Side-chain requirements for a minibinder against RusA

A protein surface that mixes exposed hydrocarbon with charged groups and open backbone sets a binder two tasks: to cover the nonpolar atoms, and to leave no polar group buried without a partner. The site considered here, on the bacterial crossover junction endodeoxyribonuclease RusA, is of this kind. Its helices display valine, leucine and tryptophan among charged and polar side chains, while adjoining loops offer backbone hydrogen bonds.

The target sequence is: MIEIVLSQVPVPKSNRYVRRKGGKVFKPPRVKNWEVRALWEISQQYSGKPLEGKLSMDVVLVLPNNRKRDIDNMLKSLWDILERAGVIKNDHQIYEIRTIKKVIKGEQKTIVRIKEFTEDH

The starting binder, of 94 residues, is: QNRIEDGILMIELPLINESGREVYLRVFFEVEDEDDEAERRRFRELLRRIRNDPALLRSRGLNLSDEEFAAIEARGLRDFDRLLEEYRRRRRRQ

Structure prediction before any mutation:
Amino acid sequence: MIEIVLSQVPVPKSNRYVRRKGGKVFKPPRVKNWEVRALWEISQQYSGKPLEGKLSMDVVLVLPNNRKRDIDNMLKSLWDILERAGVIKNDHQIYEIRTIKKVIKGEQKTIVRIKEFTEDH
Amino acid sequence: QNRIEDGILMIELPLINESGREVYLRVFFEVEDEDDEAERRRFRELLRRIRNDPALLRSRGLNLSDEEFAAIEARGLRDFDRLLEEYRRRRRRQ
């Protein structure tokens, strides 16, 4: 089992790009800052090869306020960043996912626990 | 494996730790400037921060001599130069 703690929650996939004048799609600096920080934080906590095989993942999302944020969009961003950081090869490896949202005013973090997925007897 | 994604360069440096296991130093670098020499200096500084972080190195079972780190730095800079050149080339095609 590995555990990774990120100081921020993922930016939802639907919010990663905005349209600018001339129809061009642009990634806001806030989104880039989250990605770079998350990549760096993961690199400080995981140094192995990308995990292989079928995986089970537990995620705790600690949100700083009650703004509506969909778990599925945050998970897609989290899986993307874990793949980019070299923790997993591809999100197709994830056979089991459990996710909890918590709201704690002024606090933000993501706790990820990953282990081998084992099917029942 | 070294790669470029969304303007971020990933340089991956495989090492063998004191336990004989393969571990990776992964550096993620956002290109911010058109001045390649300035970006190269900034990347070198990131590598030196890793060297100067004994808690990080110990957590990975790494005890790097000055000579070993110099070799890792040289490899990292070569890989950085190749990735930065590729990054610039891709932007010219856009």
């Amino acid at each position: 089992m590995i555990e990774i703690v990120l100081s921020q929650v993922p930016v939802p996939k639907s919010n990663r790009y905005v349209r600018r004048k001339g129809g061009k799609v642009f990634k806001p600096p806030r989104v880039k800052n989250w990605e770079v920080r998350a990549l760096w934080e993961i690199s400080q906590q995981y140094s192995g090869k990308p995990l292989e095989g079928k995986l089970s993942m537990d995620v705790v999302l600690v949100l700083p306020n009650n703004r509506k944020r969909d778990i599925d969009n945050m998970l897609k961003s989290l899986w993307d960043i874990l793949e980019r950081a070299g923790v997993i090869k591809n999100d197709h490896q994830i056979y089991e996912i459990r996710t909890i949202k918590k709201v704690i005013k002024g606090e933000q973090k993501t706790i990820v626990r990953i282990k081998e997925f084992t099917e029942d007897h | 494996q070294n790669r470029i994604e969304d303007g971020i360069l990933m340089i991956e440096l495989p090492l063998i730790n004191e336990s004989g296991r393969e571990v990776y130093l992964r550096v993620f670098f956002e290109v911010e400037d058109e001045d390649d020499e300035a970006e190269r200096r900034r990347f070198r500084e990131l590598l030196r921060r890793i060297r100067n972080d004994p808690a990080l190195l110990r957590s990975r079972g790494l005890n790097l001599s000055d000579e070993e780190f110099a070799a890792i730095e040289a490899r990292g800079l070569r890989d950085f130069d190749r990735l930065l050149e590729e990054y610039r080339r891709r932007r010219r095609r856009q």

All structures and binding outcomes described here are computational estimates, and none has been measured. In the starting model, the binder's strands lay Ile8, Phe28 and Glu30 against the target helix bearing Val36 and Leu39. Binder Tyr24 and Arg26 form hydrogen bonds with the backbone of target Ser47 and Gly48, and binder Glu5, Asp6 and Glu22 form salt bridges with target Arg84, Lys27 and Lys49, respectively. Edits always refer to the binder. Each mutant is made from, and compared with, the parent sequence, meaning the best design up to that point.

(1) E18N with E30L is predicted to enhance affinity for the target relative to the parent sequence. On the third strand, Glu30 touches target Val36, whereas Leu30 also reaches target Lys32. Leucine plausibly suits a valine and the hydrocarbon stem of a lysine better than a carboxylate does. Loop position 18 makes no lasting contact in either form, although its contribution cannot be separated. Both edits are carried forward.

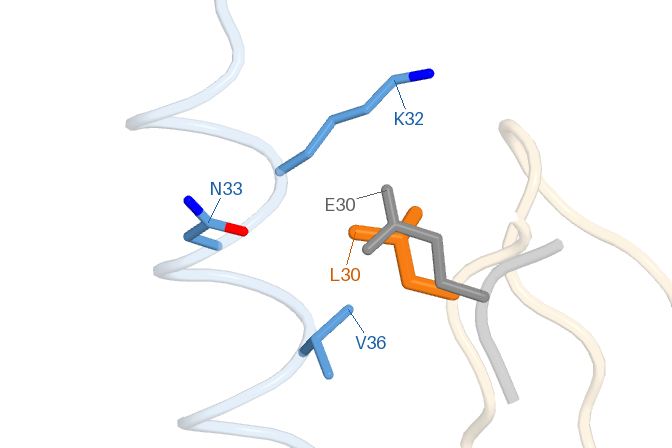
E30L beside Lys32, Asn33 and Val36 of RusA, with the old side chain in gray, the new one in orange and target residues in blue. Dashes in these pictures mark polar contacts in a single prediction; a bond that most other predictions lack is treated as absent in the text.

(2) For I8Y, the prediction is a large regression from the parent sequence. Ile8, on the second strand, rests against target Val36 and Leu39, and the tyrosine mutant cannot be placed reliably on RusA. A bulky phenol probably fits this aliphatic patch poorly. Ile8 is retained.

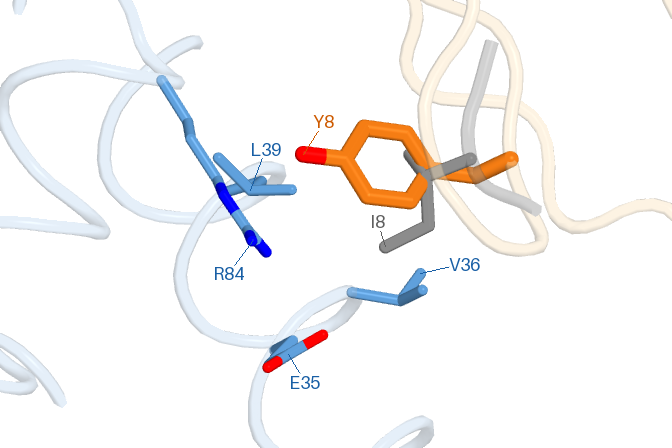
I8Y with target Glu35, Val36, Leu39 and Arg84.

(3) According to the structural model, F28L increases binding to the target. Phe28, on the third strand, meets target Leu39, Ser43 and Ala85, while Leu28 lies against target Val36, Leu39 and Trp40. The smaller side chain appears to match the nonpolar face of the helix better. Elsewhere, binder Glu5 gains a salt bridge to target Lys27, and binder Arg3 loses its hydrogen bond to the backbone of target Arg84. The edit is kept.

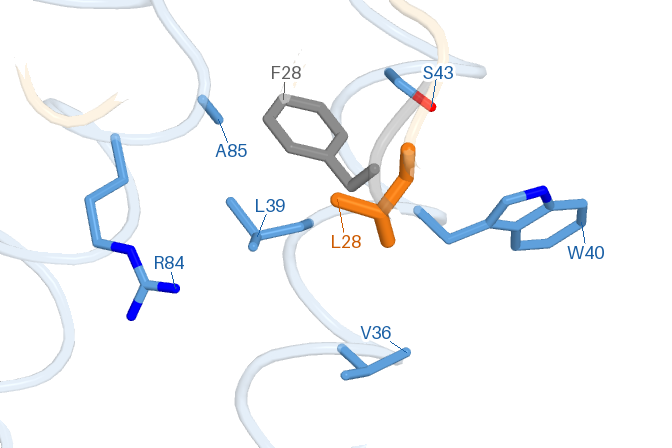
F28L among target Val36, Leu39, Trp40, Ser43 and Ala85.

(4) The mutant carrying R26L and L28Y is expected to bind far less strongly than the parent sequence, and is set aside. No dependable complex emerges. In the parent, Arg26 donates hydrogen bonds to the backbone of target Gly48, Ala85 and Gly86, which a leucine side chain cannot do. Tyr28 may also crowd target Leu39 and Trp40, so either edit could be responsible.

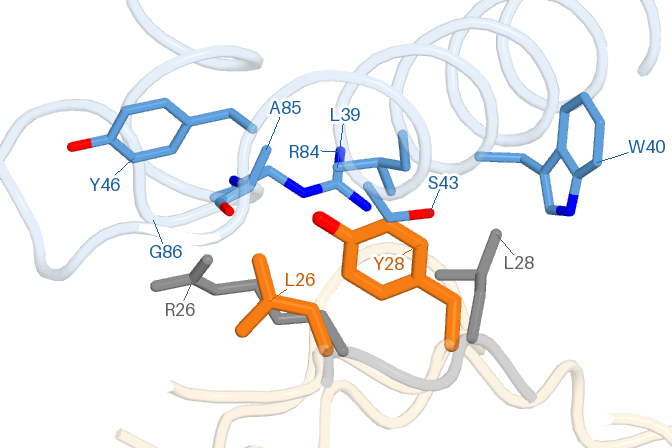
R26L and L28Y, laid onto the parent's pose, near target Leu39, Trp40, Ala85 and Gly86.

(5) D6Y with Y24Q is predicted to reduce affinity sharply, and neither edit is kept. Loop residue Asp6 pairs with target Lys27, despite lying near the like charge of target Glu35, and Tyr24 covers target Gly48 and Lys49. The mutant's placement is uncertain, so loss of the charge and loss of the ring both remain possible causes.

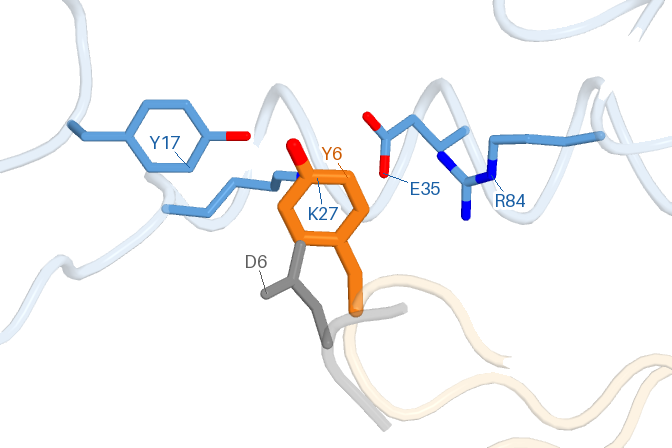
D6Y, superimposed on the parent's pose, with target Tyr17, Lys27, Glu35 and Arg84.

(6) For E12Q, L28P and G76A together, the computed result is an improvement on the parent sequence. Pro28 keeps the contacts with target Leu39 and Trp40 but releases Val36, while binder Ile8 gains target Glu35 and Leu39. The compact ring may let the neighbouring strand settle against the helix. Position 12 loses a marginal contact with target Gly86, and position 76, in the third helix, has no steady contact before or after. No edit can be credited alone, and all three pass forward.

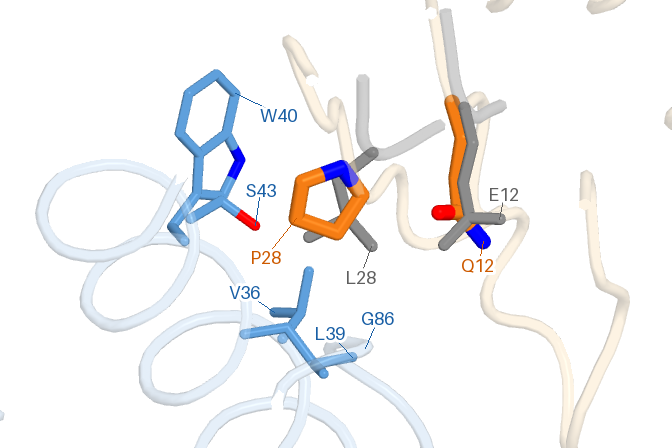
L28P and E12Q with target Val36, Leu39, Trp40 and Gly86.

(7) In the model, Y24R, R26Q and P28A greatly decrease binding, and the parent stands. No trustworthy arrangement is found for the mutant. The edits remove the ring lying along target Ser47 to Lys49, shorten the side chain that reaches the backbone of target Gly48 and Ala85, and offer less hydrocarbon to target Leu39 and Trp40. Any of these could loosen the third strand's hold.

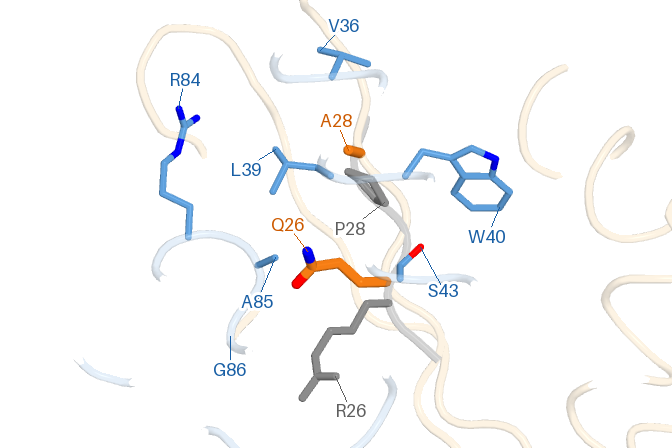
R26Q and P28A with target Leu39, Trp40, Ala85 and Gly86.

(8) Assessed against the target, the mutant with Y24I, L46S and L56S is predicted to bind more strongly than the parent sequence. Ile24 gives up the tyrosine's packing but keeps the main-chain pairing with target Ser47 and adds a backbone hydrogen bond to that residue. In the second helix, Leu56 only grazes target Gln44, whereas Ser56 bonds to its backbone. In the first helix, position 46 still touches target Trp40, now joined by binder Arg49, and binder Arg3 regains its bond to target Arg84. Better polar pairing may explain the gain, and all three edits are adopted.

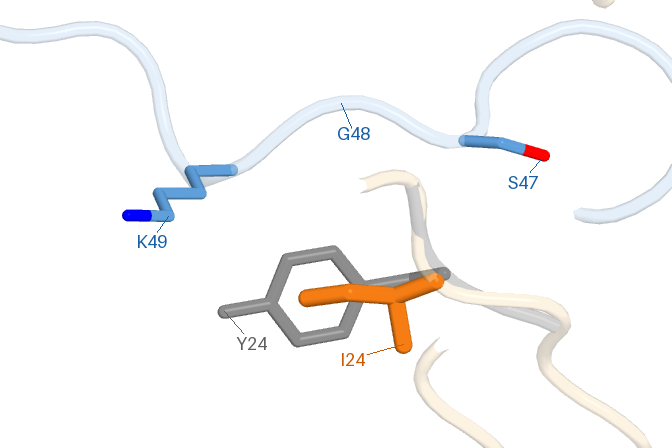
Y24I alongside target Ser47, Gly48 and Lys49.

(9) R49A with R93A is predicted to leave affinity about the same. Alanine at position 49 still touches target Trp40, and position 93, in the last helix, has no persistent contact either way. Neither guanidinium group seems necessary, but the parent sequence is retained.

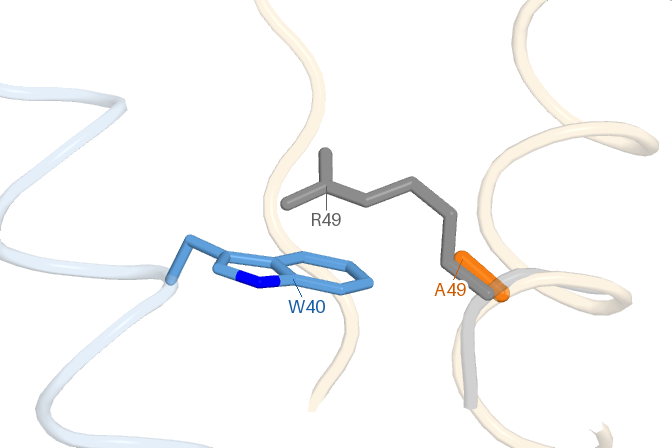
R49A next to target Trp40.

(10) For E5Y, V23Y and S56Y, the modelled outcome is a regression from the parent sequence. On the first strand, Tyr5 still lies against target Arg84 but forfeits the salt bridge. Tyr23 touches target Ser47 as valine does, and Tyr56 replaces the hydrogen bond to target Gln44 with simple packing. Binder Arg60 also loses its bond to that glutamine. Aromatic surface apparently fails to repay the lost polar interactions, and the edits are dropped.

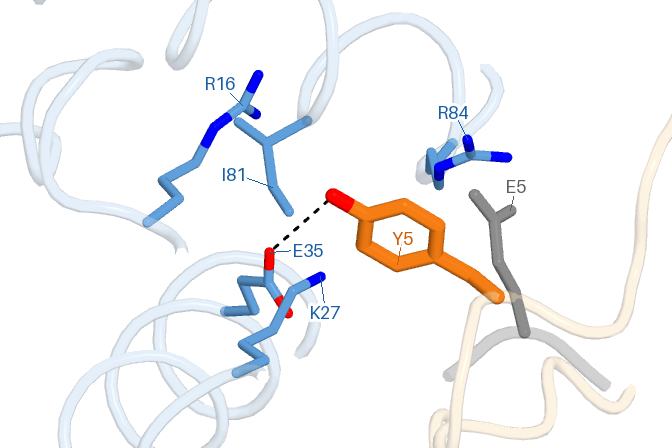
E5Y with target Arg16, Lys27, Glu35, Ile81 and Arg84.

(11) According to the structural model, I8L, L25F and P28F decrease binding by a wide margin, so none is kept. Ile8 spans target Glu35, Val36 and Leu39, but Leu8 reaches only the last of these. Phe28 exchanges target Trp40 for Ser43, and the salt bridge from binder Glu5 to target Arg84 disappears. Position 25 has no stable contact in either form. Poorer coverage of the nonpolar helix face is a likely cause.

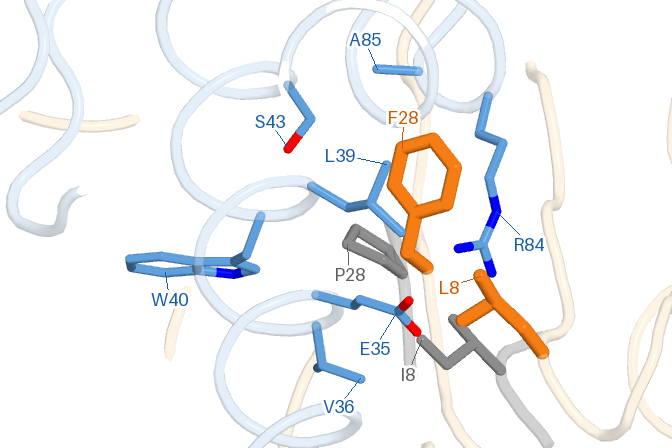
P28F and I8L with target Glu35, Val36, Leu39, Trp40 and Ser43.

(12) The mutant bearing M10H, L30W and R60L is computed to bind much less strongly than the parent sequence, and is discarded. Its position on RusA is unresolved. In the parent, Met10 touches target Leu39, Leu30 fits against target Lys32, Asn33 and Val36, and Arg60, in the second helix, bonds to target Ser43, Gln44 and Ser47. Added polarity at 10, added bulk at 30 and lost donors at 60 could each contribute.

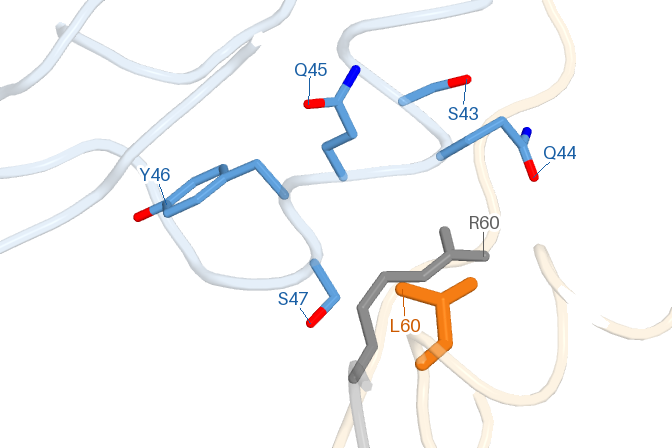
R60L beside target Ser43 through Ser47.

(13) R3L, P28F and E68D are together predicted to reduce affinity greatly, and are not carried forward. Leu3 loses the bond to the backbone of target Arg84, and position 68 has no regular contact with either acid present. Phe28 again misses target Trp40, meeting target Leu39, Ser43 and Ala85, while binder Met10 loses target Leu39. Given the isolated comparison in mutant 3, phenylalanine is the leading suspect.

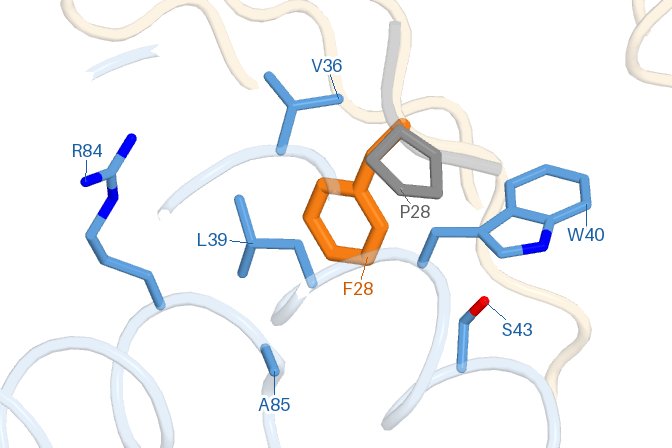
P28F with target Leu39, Trp40, Ser43 and Ala85.

(14) For I8V, S46W and R49W, the prediction is a steep decline from the parent sequence, which is kept. The binder shifts, leaving Val8 only glancing contact with target Val36, Leu39 and Arg84. Trp46 touches target Trp40 as serine does, but Trp49 scarcely reaches it, and binder Ser56 loses its bond to target Gln44. Shortening one side chain while enlarging two others may tilt the interface.

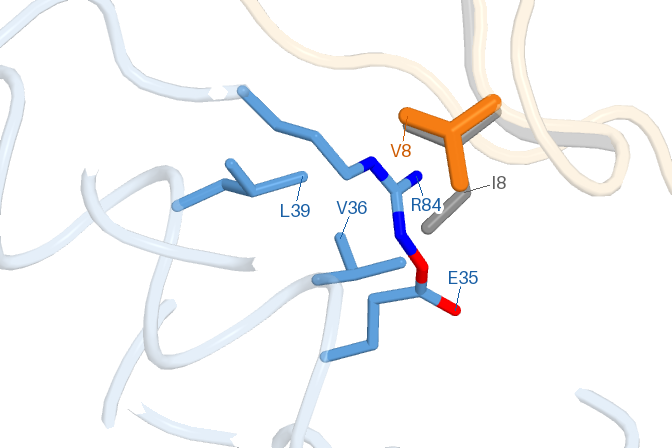
I8V, with the parent laid onto the mutant's pose, near target Glu35, Val36, Leu39 and Arg84.

(15) As modelled, I8N with M10I severely decreases binding, and both edits are rejected. Both original residues contact target Leu39 from the second strand, and the mutant has no well-defined bound position. Asparagine would bring an amide against hydrocarbon, and branched isoleucine may lack methionine's reach, although the two effects are not separated.

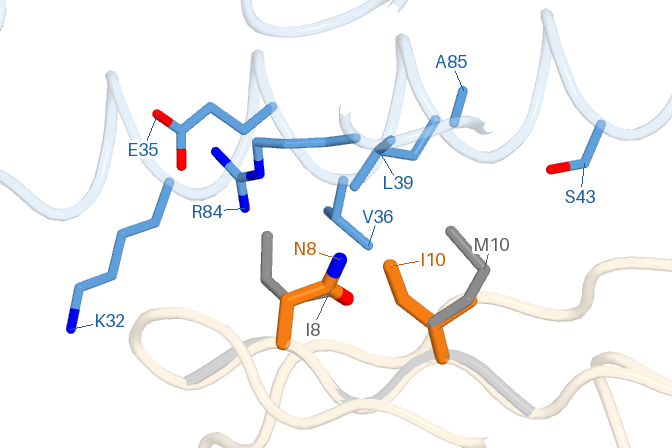
I8N and M10I, overlaid on the parent's pose, with target Glu35, Val36, Leu39 and Arg84.

(16) The mutant with M10Q, E32Y and R60Y is expected to bind less strongly than the parent sequence. Gln10 keeps target Leu39 and adds a bond to the backbone of target Arg84, while loop position 32 loses a faint contact with target Asn33. Tyr60 preserves the bond to the backbone of target Ser43, but not arginine's bonds to target Gln44 and Ser47. That thinner network, along with binder Ile8 leaving target Leu39, may outweigh the gains. The parent is unchanged.

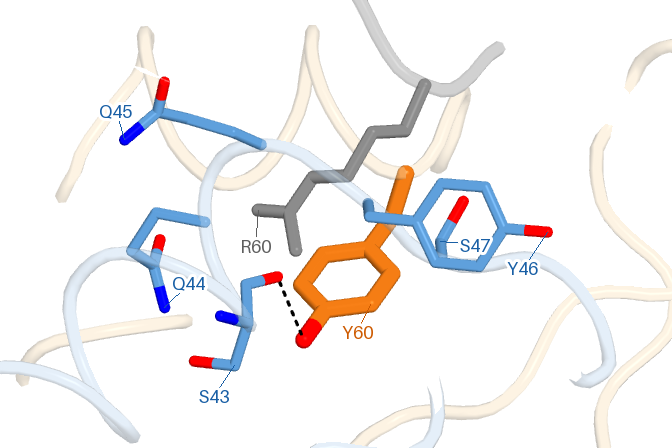
R60Y beside target Ser43 through Ser47.

(17) R3D, compared with the parent sequence, is predicted roughly to preserve affinity. Asp3, on the first strand, loses the hydrogen bond to target Arg84, but the backbone of binder Glu5 forms one to the same residue, perhaps in compensation. The Arg3 contact thus appears dispensable, which strengthens the case against Phe28 in mutant 13. The edit is not adopted.

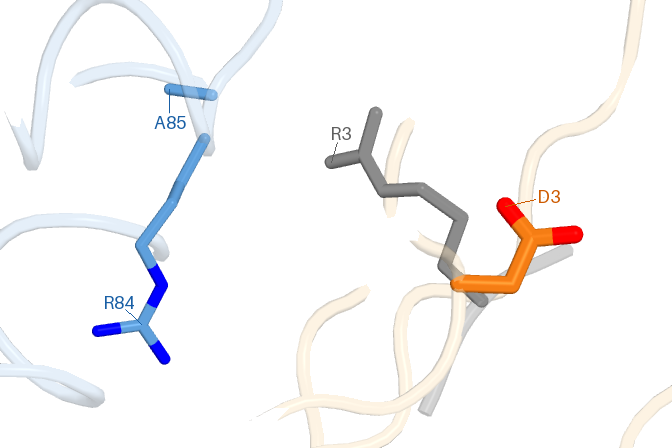
R3D near target Arg84 and Ala85.

(18) For S46I, R49A and S56Y, the computed result is a regression, and the parent sequence remains. Ile46 maintains contact with target Trp40, but Ala49 now loses it, and Tyr56 merely brushes target Gln44 in place of bonding to its backbone. Because R49A is tolerated in mutant 9 and S56Y also accompanies the decline in mutant 10, losing Ser56 is a plausible cause, though it is never tested alone.

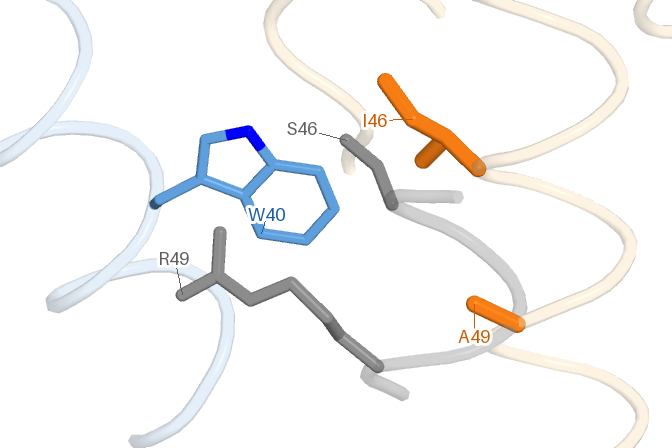
S46I and R49A next to target Trp40.

The best design overall is mutant 8, which is predicted to bind far better than the starting binder and has a confidently modelled interface. It carries E12Q, E18N, Y24I, F28P, E30L, L46S, L56S and G76A.

Its sequence is: QNRIEDGILMIQLPLINNSGREVILRVPFLVEDEDDEAERRRFRESLRRIRNDPASLRSRGLNLSDEEFAAIEARALRDFDRLLEEYRRRRRRQ

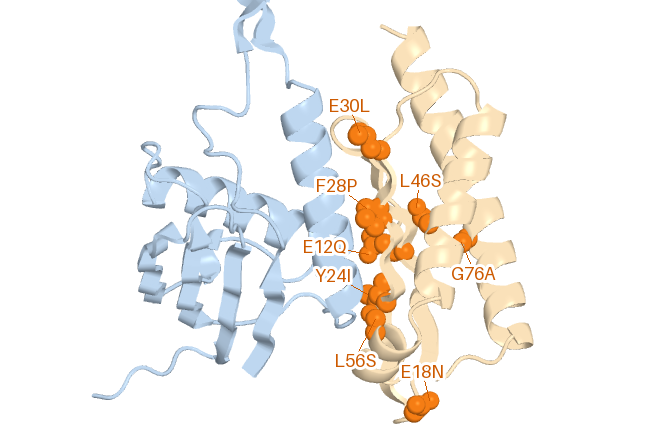
The final complex, with RusA in pale blue, the binder in pale orange and side chains that differ from the start as orange spheres.

The predictions favour nonpolar side chains of moderate size over target Val36, Leu39 and Trp40. In the binder, these are isoleucine at 8, methionine at 10, proline or leucine at 28 and leucine at 30, with Ser46, Arg49 and Ile50 lying against the target's tryptophan. The evidence is firmest at positions 8 and 28, where single edits are available. Every mutant that replaces Ile8 fares far worse, even with leucine or valine, and leucine outperforms phenylalanine at 28.

Around this core, the models favour hydrogen bonds to the target's backbone: from binder Arg26 to target Gly48 and Ala85, from binder Ser56 to target Gln44, and from binder Arg60 to target Ser43. Position 24 pairs with target Ser47 through its main chain and needs no aromatic ring, while acids at binder positions 5, 6 and 22 meet the basic rim. These preferences are less certain, since they rest on combined edits or, for Glu22, on the structure alone. The arginines at binder positions 3 and 49 appear replaceable. The predictions argue against aromatic residues at 8 and 28, more tentatively at 30 and 56, and against trading a salt bridge or a network of hydrogen bonds for extra bulk.